Engineer: The target is a putative glutamine amidotransferase from Balneolales, and the sequence may be only one domain of it. The binder is an 80-residue minibinder.
Target sequence: MSKRPNIGVTGPDKGGQAAWWFTWFAIFIHGGRAIRIRPQEGIPDDDIHGLVIGGGADINPTYYRSDEVKDLLSEDQDVSGLRQFFIYLATIFFFPFIYLIRKMFSTSASGVDKERDELEFTILKQALDKGIPILGICRGAQLINIHLGGTLHGDISNYYTEQPQVKTVWPKKKVRLAAESILHRILGHQFVWVNALHNQAVDTLGSDLKIVAREENGVVQAVEHESRDFVLGVQWHPEYMPQIPPQRRIFQKLVGEARIFLSRSK
Starting binder, the first parent sequence: SEYKERALELLDILKKIFKNSENGEKMKEVIEKFKEILKKGASEKEFYKLLKEFFKTDNFSSEGFMLVMFMVYIFLIVSD

Computed backbone of the complex, before any changes:
Amino acid sequence: MSKRPNIGVTGPDKGGQAAWWFTWFAIFIHGGRAIRIRPQEGIPDDDIHGLVIGGGADINPTYYRSDEVKDLLSEDQDVSGLRQFFIYLATIFFFPFIYLIRKMFSTSASGVDKERDELEFTILKQALDKGIPILGICRGAQLINIHLGGTLHGDISNYYTEQPQVKTVWPKKKVRLAAESILHRILGHQFVWVNALHNQAVDTLGSDLKIVAREENGVVQAVEHESRDFVLGVQWHPEYMPQIPPQRRIFQKLVGEARIFLSRSK
Amino acid sequence: SEYKERALELLDILKKIFKNSENGEKMKEVIEKFKEILKKGASEKEFYKLLKEFFKTDNFSSEGFMLVMFMVYIFLIVSD
């Protein structure tokens, strides 16, 4: 039985509970042990074998409601369509529930967290120096780009803030994946639909990064390191789509690479 | 498969998390029934019945909805 690799997951001191639960779930189901990293607690004493620089902040509220789930469950369903019904529930249930929880409990969250930014830059540098596999999600992808010398449009604080303006729970953005990229091998398709909730554009690309996903309009949606075994940044939120096999394979690959790192460090 | 073993472990963790909630005993019962459904081949009909039973008992707390969320995701992953 393989030892579970420790996967550090960065996030804010306040808020980010949904991002944490879903990232923890994605790591756990693939055999990793998620370790929450927040500015108040600092860099953990635990050995880290993989790193997720998470979106951290809860997604901004949409109009989704738990009432829609109750209504769906109170209606009889055609048994021939039950799997599609469960997929629909998974897609719509998560966003309304998370938005309701965030609305109820996160009224004082700020958009900028300098202590979080400093912690994330520090642990990212340490992980790169050690050759630890790294996944950047949403703002985490932008942070990888900046750390390696790239730029983003506008104020850096705005680029680190979650800005979801989702009117629907469905993946609505089509992205084209670069051939022979790690991401293309993981997702298994030239085109995929994603739940990209952010319209940030990379201005200049960081050193040793390559662009591996773009929208049809040219907006960069993913970057990866040219030479490292696994350093990947995605602008969308794969942690919120565990029911979609290609999306959960991102975490499967991360945990797998972390296990390889763990085995080498003995 | 590997997903089923991990899902059963996760469900045991969720039982512990919900142990002291207002509806903790009911949530424990639902989780155990769900574990049996997964062990017996992840029947869609049995899972649908379980969800309907759970919501008939006024389990509309935030913890109840979180449990349903994880059960639906687990079911889809294990039955895939």
What does the site look like?

Analyst: It is mostly oily and aromatic. The target offers Trp21, Phe22, Trp24, Phe25 and Phe28 on one side, and Phe86, Ala90, Phe93 and Phe97 on another. Charged residues sit around them: Arg4, Asp76, Arg83 and Arg248. The binder's helices 1, 3 and 4 cover this surface. Nothing here was measured: the structures and every effect on binding are model predictions, so whether any design really binds is unknown.

Engineer: Trial 1 makes two changes in helix 4, F65R and L76E. What consequence do they have for binding?

Analyst: Binding is predicted to become weaker, so the parent sequence stays. Binder Arg65 still lies against the target's Phe93 and Phe97, and adds Phe94. Leu76 touched Arg83, Phe86, Ile87 and Gln243, and its backbone hydrogen-bonded to Arg83. Glu76 gains a salt bridge with Arg83 but loses that hydrogen bond and Phe86. Charge probably suits this oily surface poorly, though the pair can't be separated.

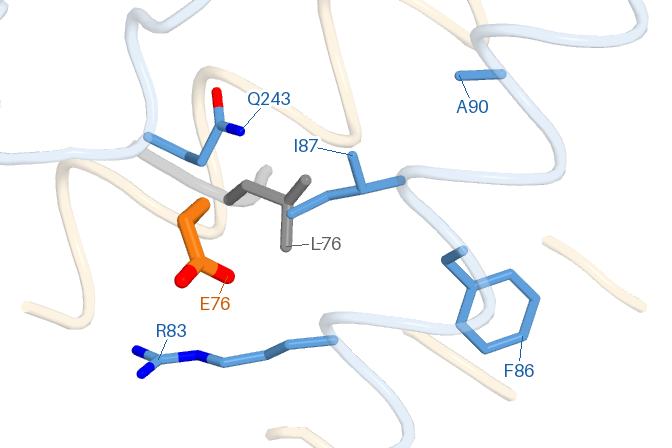
L76E in close-up, with the old side chain gray, the new one orange and target residues Arg83, Phe86, Ile87, Ala90 and Gln243 blue. Dashes in these pictures mark polar contacts in a single prediction; only those that persist from model to model count as bonds in the text.

Engineer: Trial 2 is a single change in helix 3, F55P. What is the expected affinity change?

Analyst: A decrease. Binder Phe55 rests on the target's Leu73, and Pro55 does too, so the direct contact doesn't explain the result. Farther off, binder Phe65 and Met66 both lose Phe97, while Phe65 picks up Tyr64. Proline fits poorly inside a helix, which may be the cause. The parent sequence is unchanged.

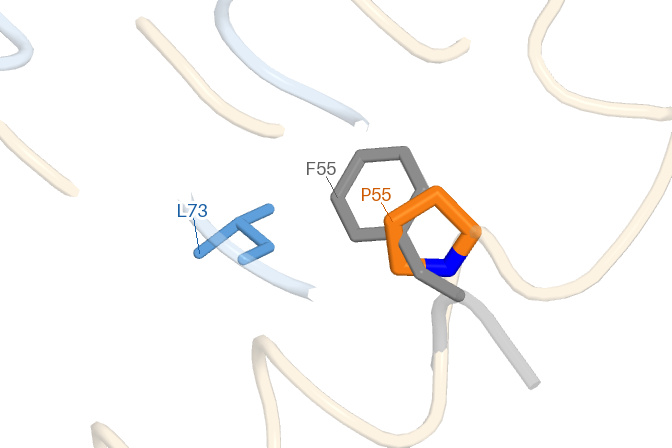
F55P in close-up, with the target's Leu73.

Engineer: Trial 3 pairs F65L with Y73I, both in helix 4. True or false: they would boost the binder's affinity?

Analyst: False; predicted affinity goes down, and neither change is kept. Binder Leu65 swaps the target's Phe93 and Phe97 for Val69. Tyr73 sat among Phe22, Ala90, Pro242 and Gln243; Ile73 keeps only Pro242 and adds Phe25. Isoleucine is smaller and has no ring, so it probably fills this pocket less well. The trial doesn't show which change costs more.

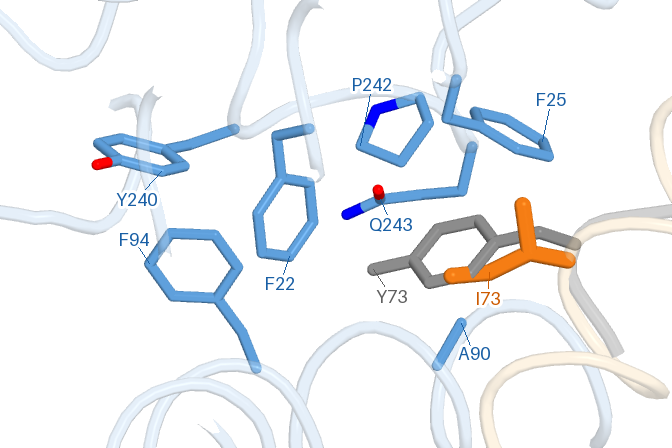
Y73I in close-up, with target residues Phe22, Phe25, Ala90, Phe94, Tyr240, Pro242 and Gln243.

Engineer: Trial 4 returns to position 73 with Y73D, alongside F70M, also in helix 4. What happens to binding?

Analyst: It likely goes down, and the parent sequence stands. Binder Phe70 leaned on the target's Trp21; Met70 only grazes Trp21 and Trp24. Asp73 touches Phe25 and Pro242 but gives up Phe22, Ala90 and Gln243. A negative charge in such a greasy pocket is a likely penalty, but F70M may contribute.

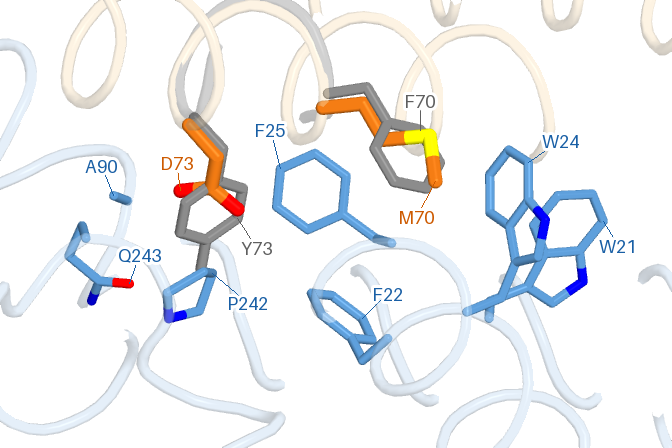
Y73D and F70M in close-up, with target residues Trp21, Phe22, Trp24, Phe25, Ala90, Pro242 and Gln243.

Engineer: Trial 5 combines three helix 4 changes: F65L, F70M and S79T. Should I expect them to leave binding intact, or change it?

Analyst: Change it, for the better, by prediction. All three carry forward into the parent sequence. Binder Leu65 touches the target's Lys70 and Phe93, giving up Phe97, while Met70 keeps Trp21 and gains Phe97. Thr79 keeps the hydrogen bond Ser79 made to Arg83. Elsewhere, binder Lys52 gains hydrogen bonds to the backbone of Leu73 and Ser74. Leucine and methionine stay nonpolar, which plausibly suits these neighbors, but no single change can take the credit.

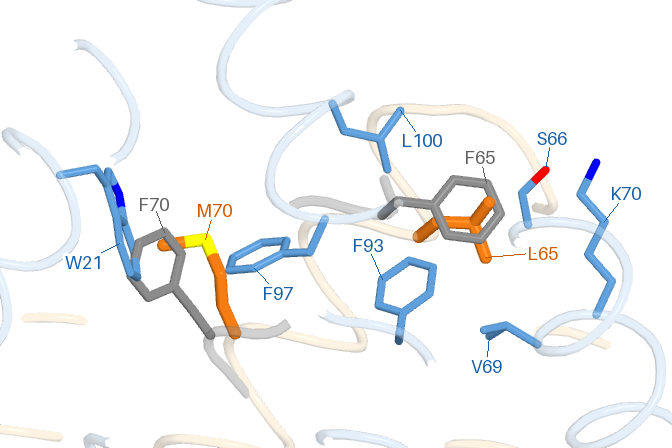
F65L and F70M in close-up, with target residues Trp21, Ser66, Val69, Lys70, Phe93, Phe97 and Leu100.

Engineer: Trial 6 puts E63R and L76M on that new parent, both in helix 4. What consequence do they have for binding?

Analyst: Binding is predicted to become weaker, so neither is adopted. Position 63 has only a marginal contact with the target's Met104, before and after. Binder Met76 holds on to Phe86 and Ile87 but loses Arg83, Gln243 and the backbone hydrogen bond to Arg83. Methionine is nonpolar too, so the lost contacts look more telling than any change in polarity.

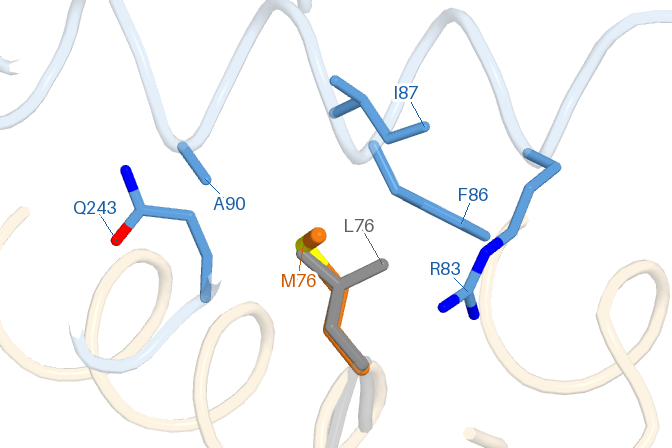
L76M in close-up, with target residues Arg83, Phe86, Ile87, Ala90 and Gln243.

Engineer: Trial 7 moves to helix 1 with L10K alone. What is the expected affinity change?

Analyst: A large decrease. Leu10 of the binder nestles against the target's Trp24, Phe25 and Phe28. With Lys10 the model can't place the binder reliably, so there are no new contacts to read. A positive charge facing three aromatic residues is the likely problem. The parent sequence keeps Leu10.

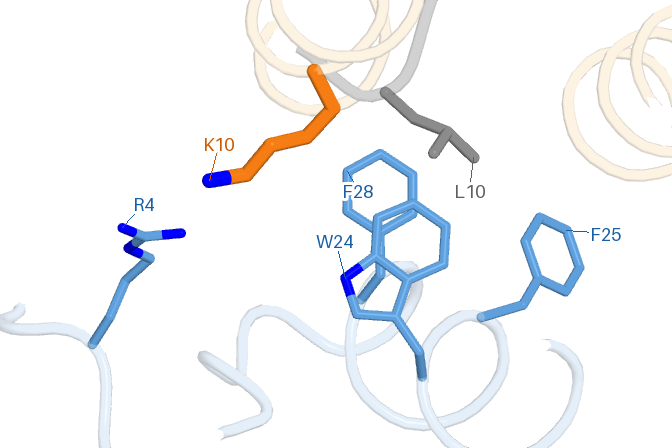
L10K in close-up, with target residues Arg4, Trp24, Phe25 and Phe28.

Engineer: Trial 8 has L10F in helix 1, with S62G and I77R in helix 4. True or false: together they would boost affinity?

Analyst: False; predicted affinity goes down, and by a lot. Again the model gives no trustworthy placement. In the parent sequence, Leu10 meets the target's Trp24, Phe25 and Phe28, Ser62 has a faint contact with Leu100, and Ile77 meets Phe25, Pro242 and Arg248. Arg77 would bring a positive charge near Arg248, a plausible cause, but the three changes can't be untangled. None is kept.

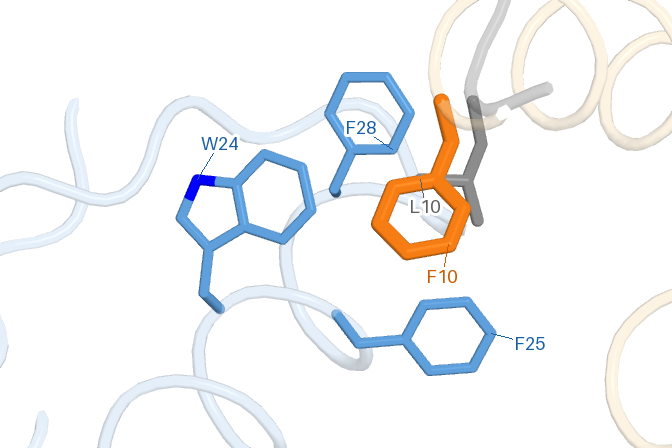
L10F in close-up, with target residues Trp24, Phe25 and Phe28.

Engineer: Trial 9 changes two helix 4 residues, M69I and Y73L. What happens to binding?

Analyst: It likely goes down, and the parent sequence holds. Binder Met69 reached the target's Leu89, Ala90, Phe93 and Phe97; Ile69 reaches only Phe93. Leu73 keeps Pro242 and Gln243 but loses the Phe22 and Phe97 contacts of Tyr73. Both new side chains are smaller and probably cover less of the aromatic surface.

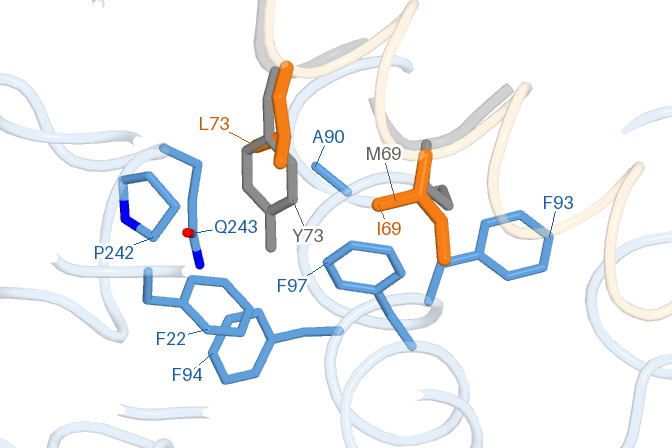
Y73L and M69I in close-up, with target residues Phe22, Ala90, Phe93, Phe94, Phe97, Pro242 and Gln243.

Engineer: Trial 10 is E44D, alone in helix 3. Should I expect it to leave binding intact, or change it?

Analyst: Leave it about intact, by prediction. Binder Glu44 touches the target's Leu82, Arg83 and Phe86; Asp44 keeps Leu82 and Phe86 and loses Arg83. Aspartate is shorter but carries the same negative charge, which may be why little changes. With no gain, the parent sequence retains Glu44.

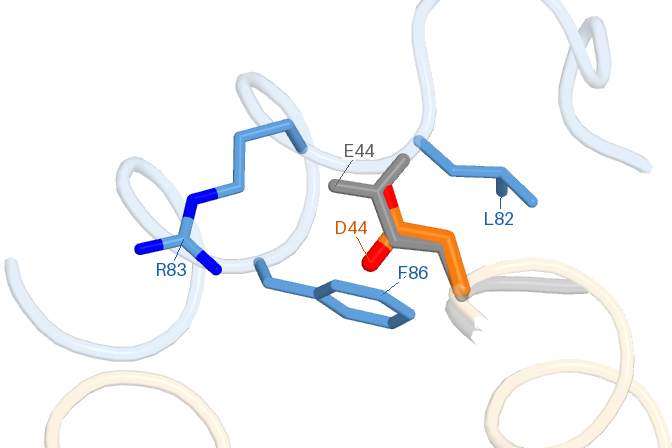
E44D in close-up, with target residues Leu82, Arg83 and Phe86.

Engineer: Trial 11 tests L76F by itself in helix 4. What consequence does it have for binding?

Analyst: Binding is predicted to become much weaker, and Leu76 stays. Binder Phe76 still touches the target's Arg83, Phe86, Ile87 and Gln243, but the backbone hydrogen bond to Arg83 disappears, and neighboring Ile77 loses Pro242. Phenylalanine is bulkier and may be too large here. The contacts alone don't account for so big a drop.

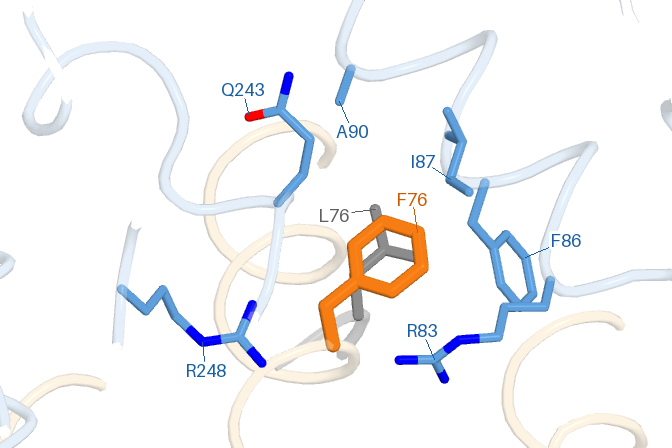
L76F in close-up, with target residues Arg83, Phe86, Ile87, Ala90, Gln243 and Arg248.

Engineer: Trial 12 is M66F, a lone change in helix 4. What is the expected affinity change?

Analyst: An increase, and M66F joins the parent sequence. Binder Met66 touched the target's Phe97, Met104 and Phe105. Phe66 keeps the first two, drops Phe105, and adds Trp21 and Ile101. An aromatic ring probably suits this aromatic, oily patch. Because the change stands alone, the predicted gain belongs to it.

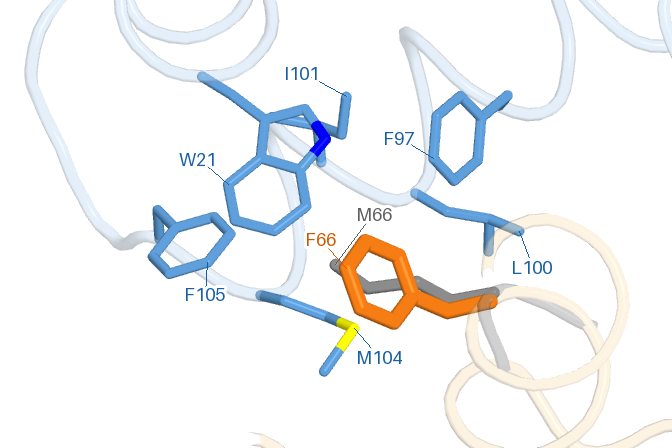
M66F in close-up, with target residues Trp21, Phe97, Leu100, Ile101, Met104 and Phe105.

Engineer: Trial 13 places arginine at two positions: E44R in helix 3 and F66R in helix 4. True or false: they would boost affinity?

Analyst: False; predicted affinity goes down sharply, and the parent sequence remains. Binder Glu44 touched the target's Leu82 and Arg83, while Arg44 finds no lasting partner. Arg66 retains only Met104 of Phe66's four contacts. The whole binder shifts, and Tyr48 loses its hydrogen bonds to the backbone of Glu75 and Gln77. The added positive charge is the likely culprit, though the shares of the two changes are unknown.

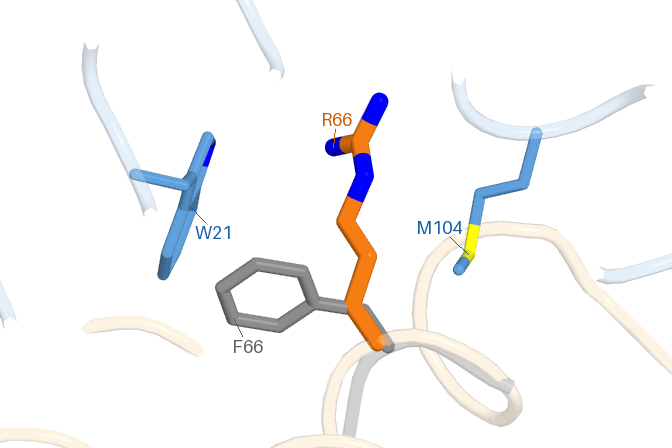
F66R in close-up, with the old binder laid onto the new pose and target residues Trp21 and Met104.

Engineer: Trial 14 goes to the start of helix 1 with Y3L and R6Y. What happens to binding?

Analyst: It likely goes down, by a large margin, so both changes are dropped. Binder Tyr3 met the target's Ile29 and His30 and hydrogen-bonded to His30; Leu3 keeps only Ile29. Tyr6 actually gains contacts, with Met1, Arg4 and His30, and removes the like charge Arg6 held near Arg4. Leucine's side chain can't hydrogen-bond, which may matter, but the contacts don't fully explain the size of the loss.

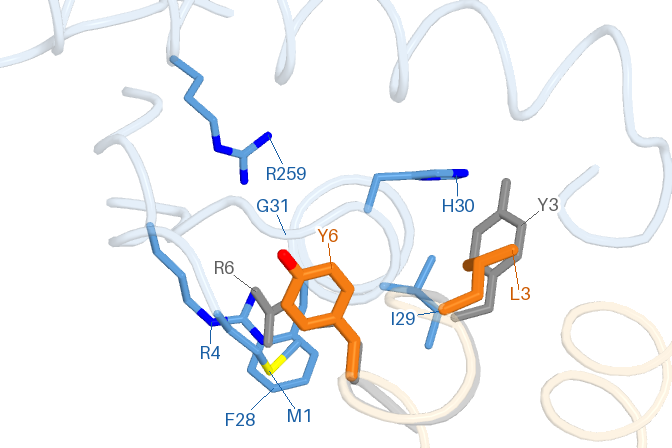
R6Y and Y3L in close-up, with target residues Met1, Arg4, Phe28, Ile29, His30, Gly31 and Arg259.

Engineer: Trial 15 joins L10A in helix 1 to M69H in helix 4. Should I expect them to leave binding intact, or change it?

Analyst: Change it, for the better, by prediction; both enter the parent sequence. Binder Ala10 still meets the target's Trp24, Phe25 and Phe28. His69 keeps Phe93 and trades Phe97 for Phe22. Arg6 gains a hydrogen bond to the backbone of Ile29, and Ile17 gains Trp21, while Phe66 gives up Phe97, Ile101 and Met104. Alanine is small and nonpolar, which may suit the close aromatic neighbors, but the two changes share any credit.

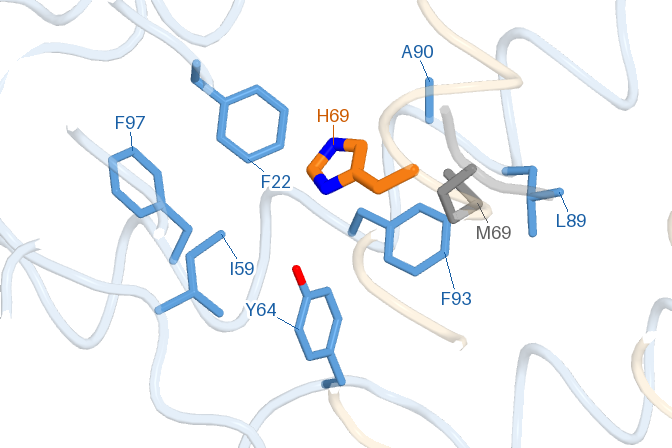
M69H in close-up, with target residues Phe22, Ile59, Tyr64, Leu89, Ala90, Phe93 and Phe97.

Engineer: Which design is the overall best, and what does it carry?

Analyst: The parent sequence after trial 15, with L10A, F65L, M66F, M69H, F70M and S79T. Its predicted binding is far stronger than the starting design's, and its modelled interface is confident.
Final binder: SEYKERALEALDILKKIFKNSENGEKMKEVIEKFKEILKKGASEKEFYKLLKEFFKTDNFSSEGLFLVHMMVYIFLIVTD

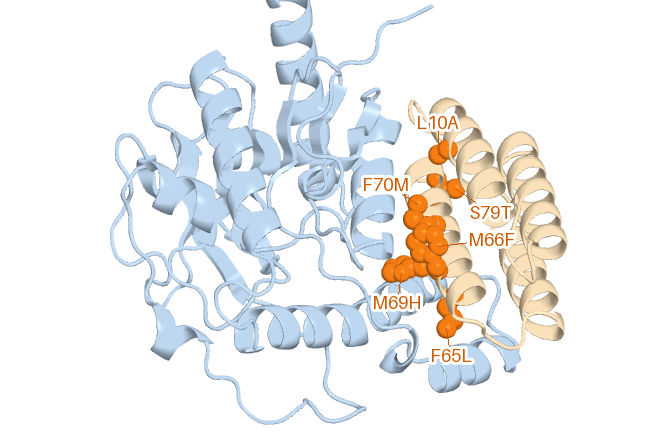
The whole final complex, with the target pale blue, the binder pale orange and the side chains that differ from the start shown as orange spheres.

Engineer: So what does this target want from a binder?

Analyst: The predictions favor nonpolar and aromatic side chains over the oily center, with polar ones at the rim.

In helix 1, position 10 should be small and nonpolar: alanine came with a gain, lysine alone did great harm, and phenylalanine failed in a mixed trial. Tyr3 and Arg6 are best left alone, since changing both together cost a lot.

In helix 4, position 66 favors phenylalanine, the clearest single gain. Tyr73 looks worth keeping: isoleucine, aspartate and leucine all came with losses, though always beside another change. Leu76 also looks hard to replace; phenylalanine alone was much worse, and glutamate and methionine sat in losing pairs. Leucine at 65 and methionine at 70 each appear in both a losing and a winning combination, so their value is less certain. Histidine at 69 came with a gain, isoleucine with a loss.

In helix 3, position 44 accepts either acid near the target's Arg83, while arginine there was part of a large loss. Tyr48 and Lys52, beside the loop from Glu75 to Gln77, were never changed, but their polar contacts persist in the final model. At the end of the chain, Thr79 and Asp80 likewise hold Arg83.

What to avoid is charge facing the aromatic patches, extra positive charge near Arg83 or Arg248, and proline within helix 3.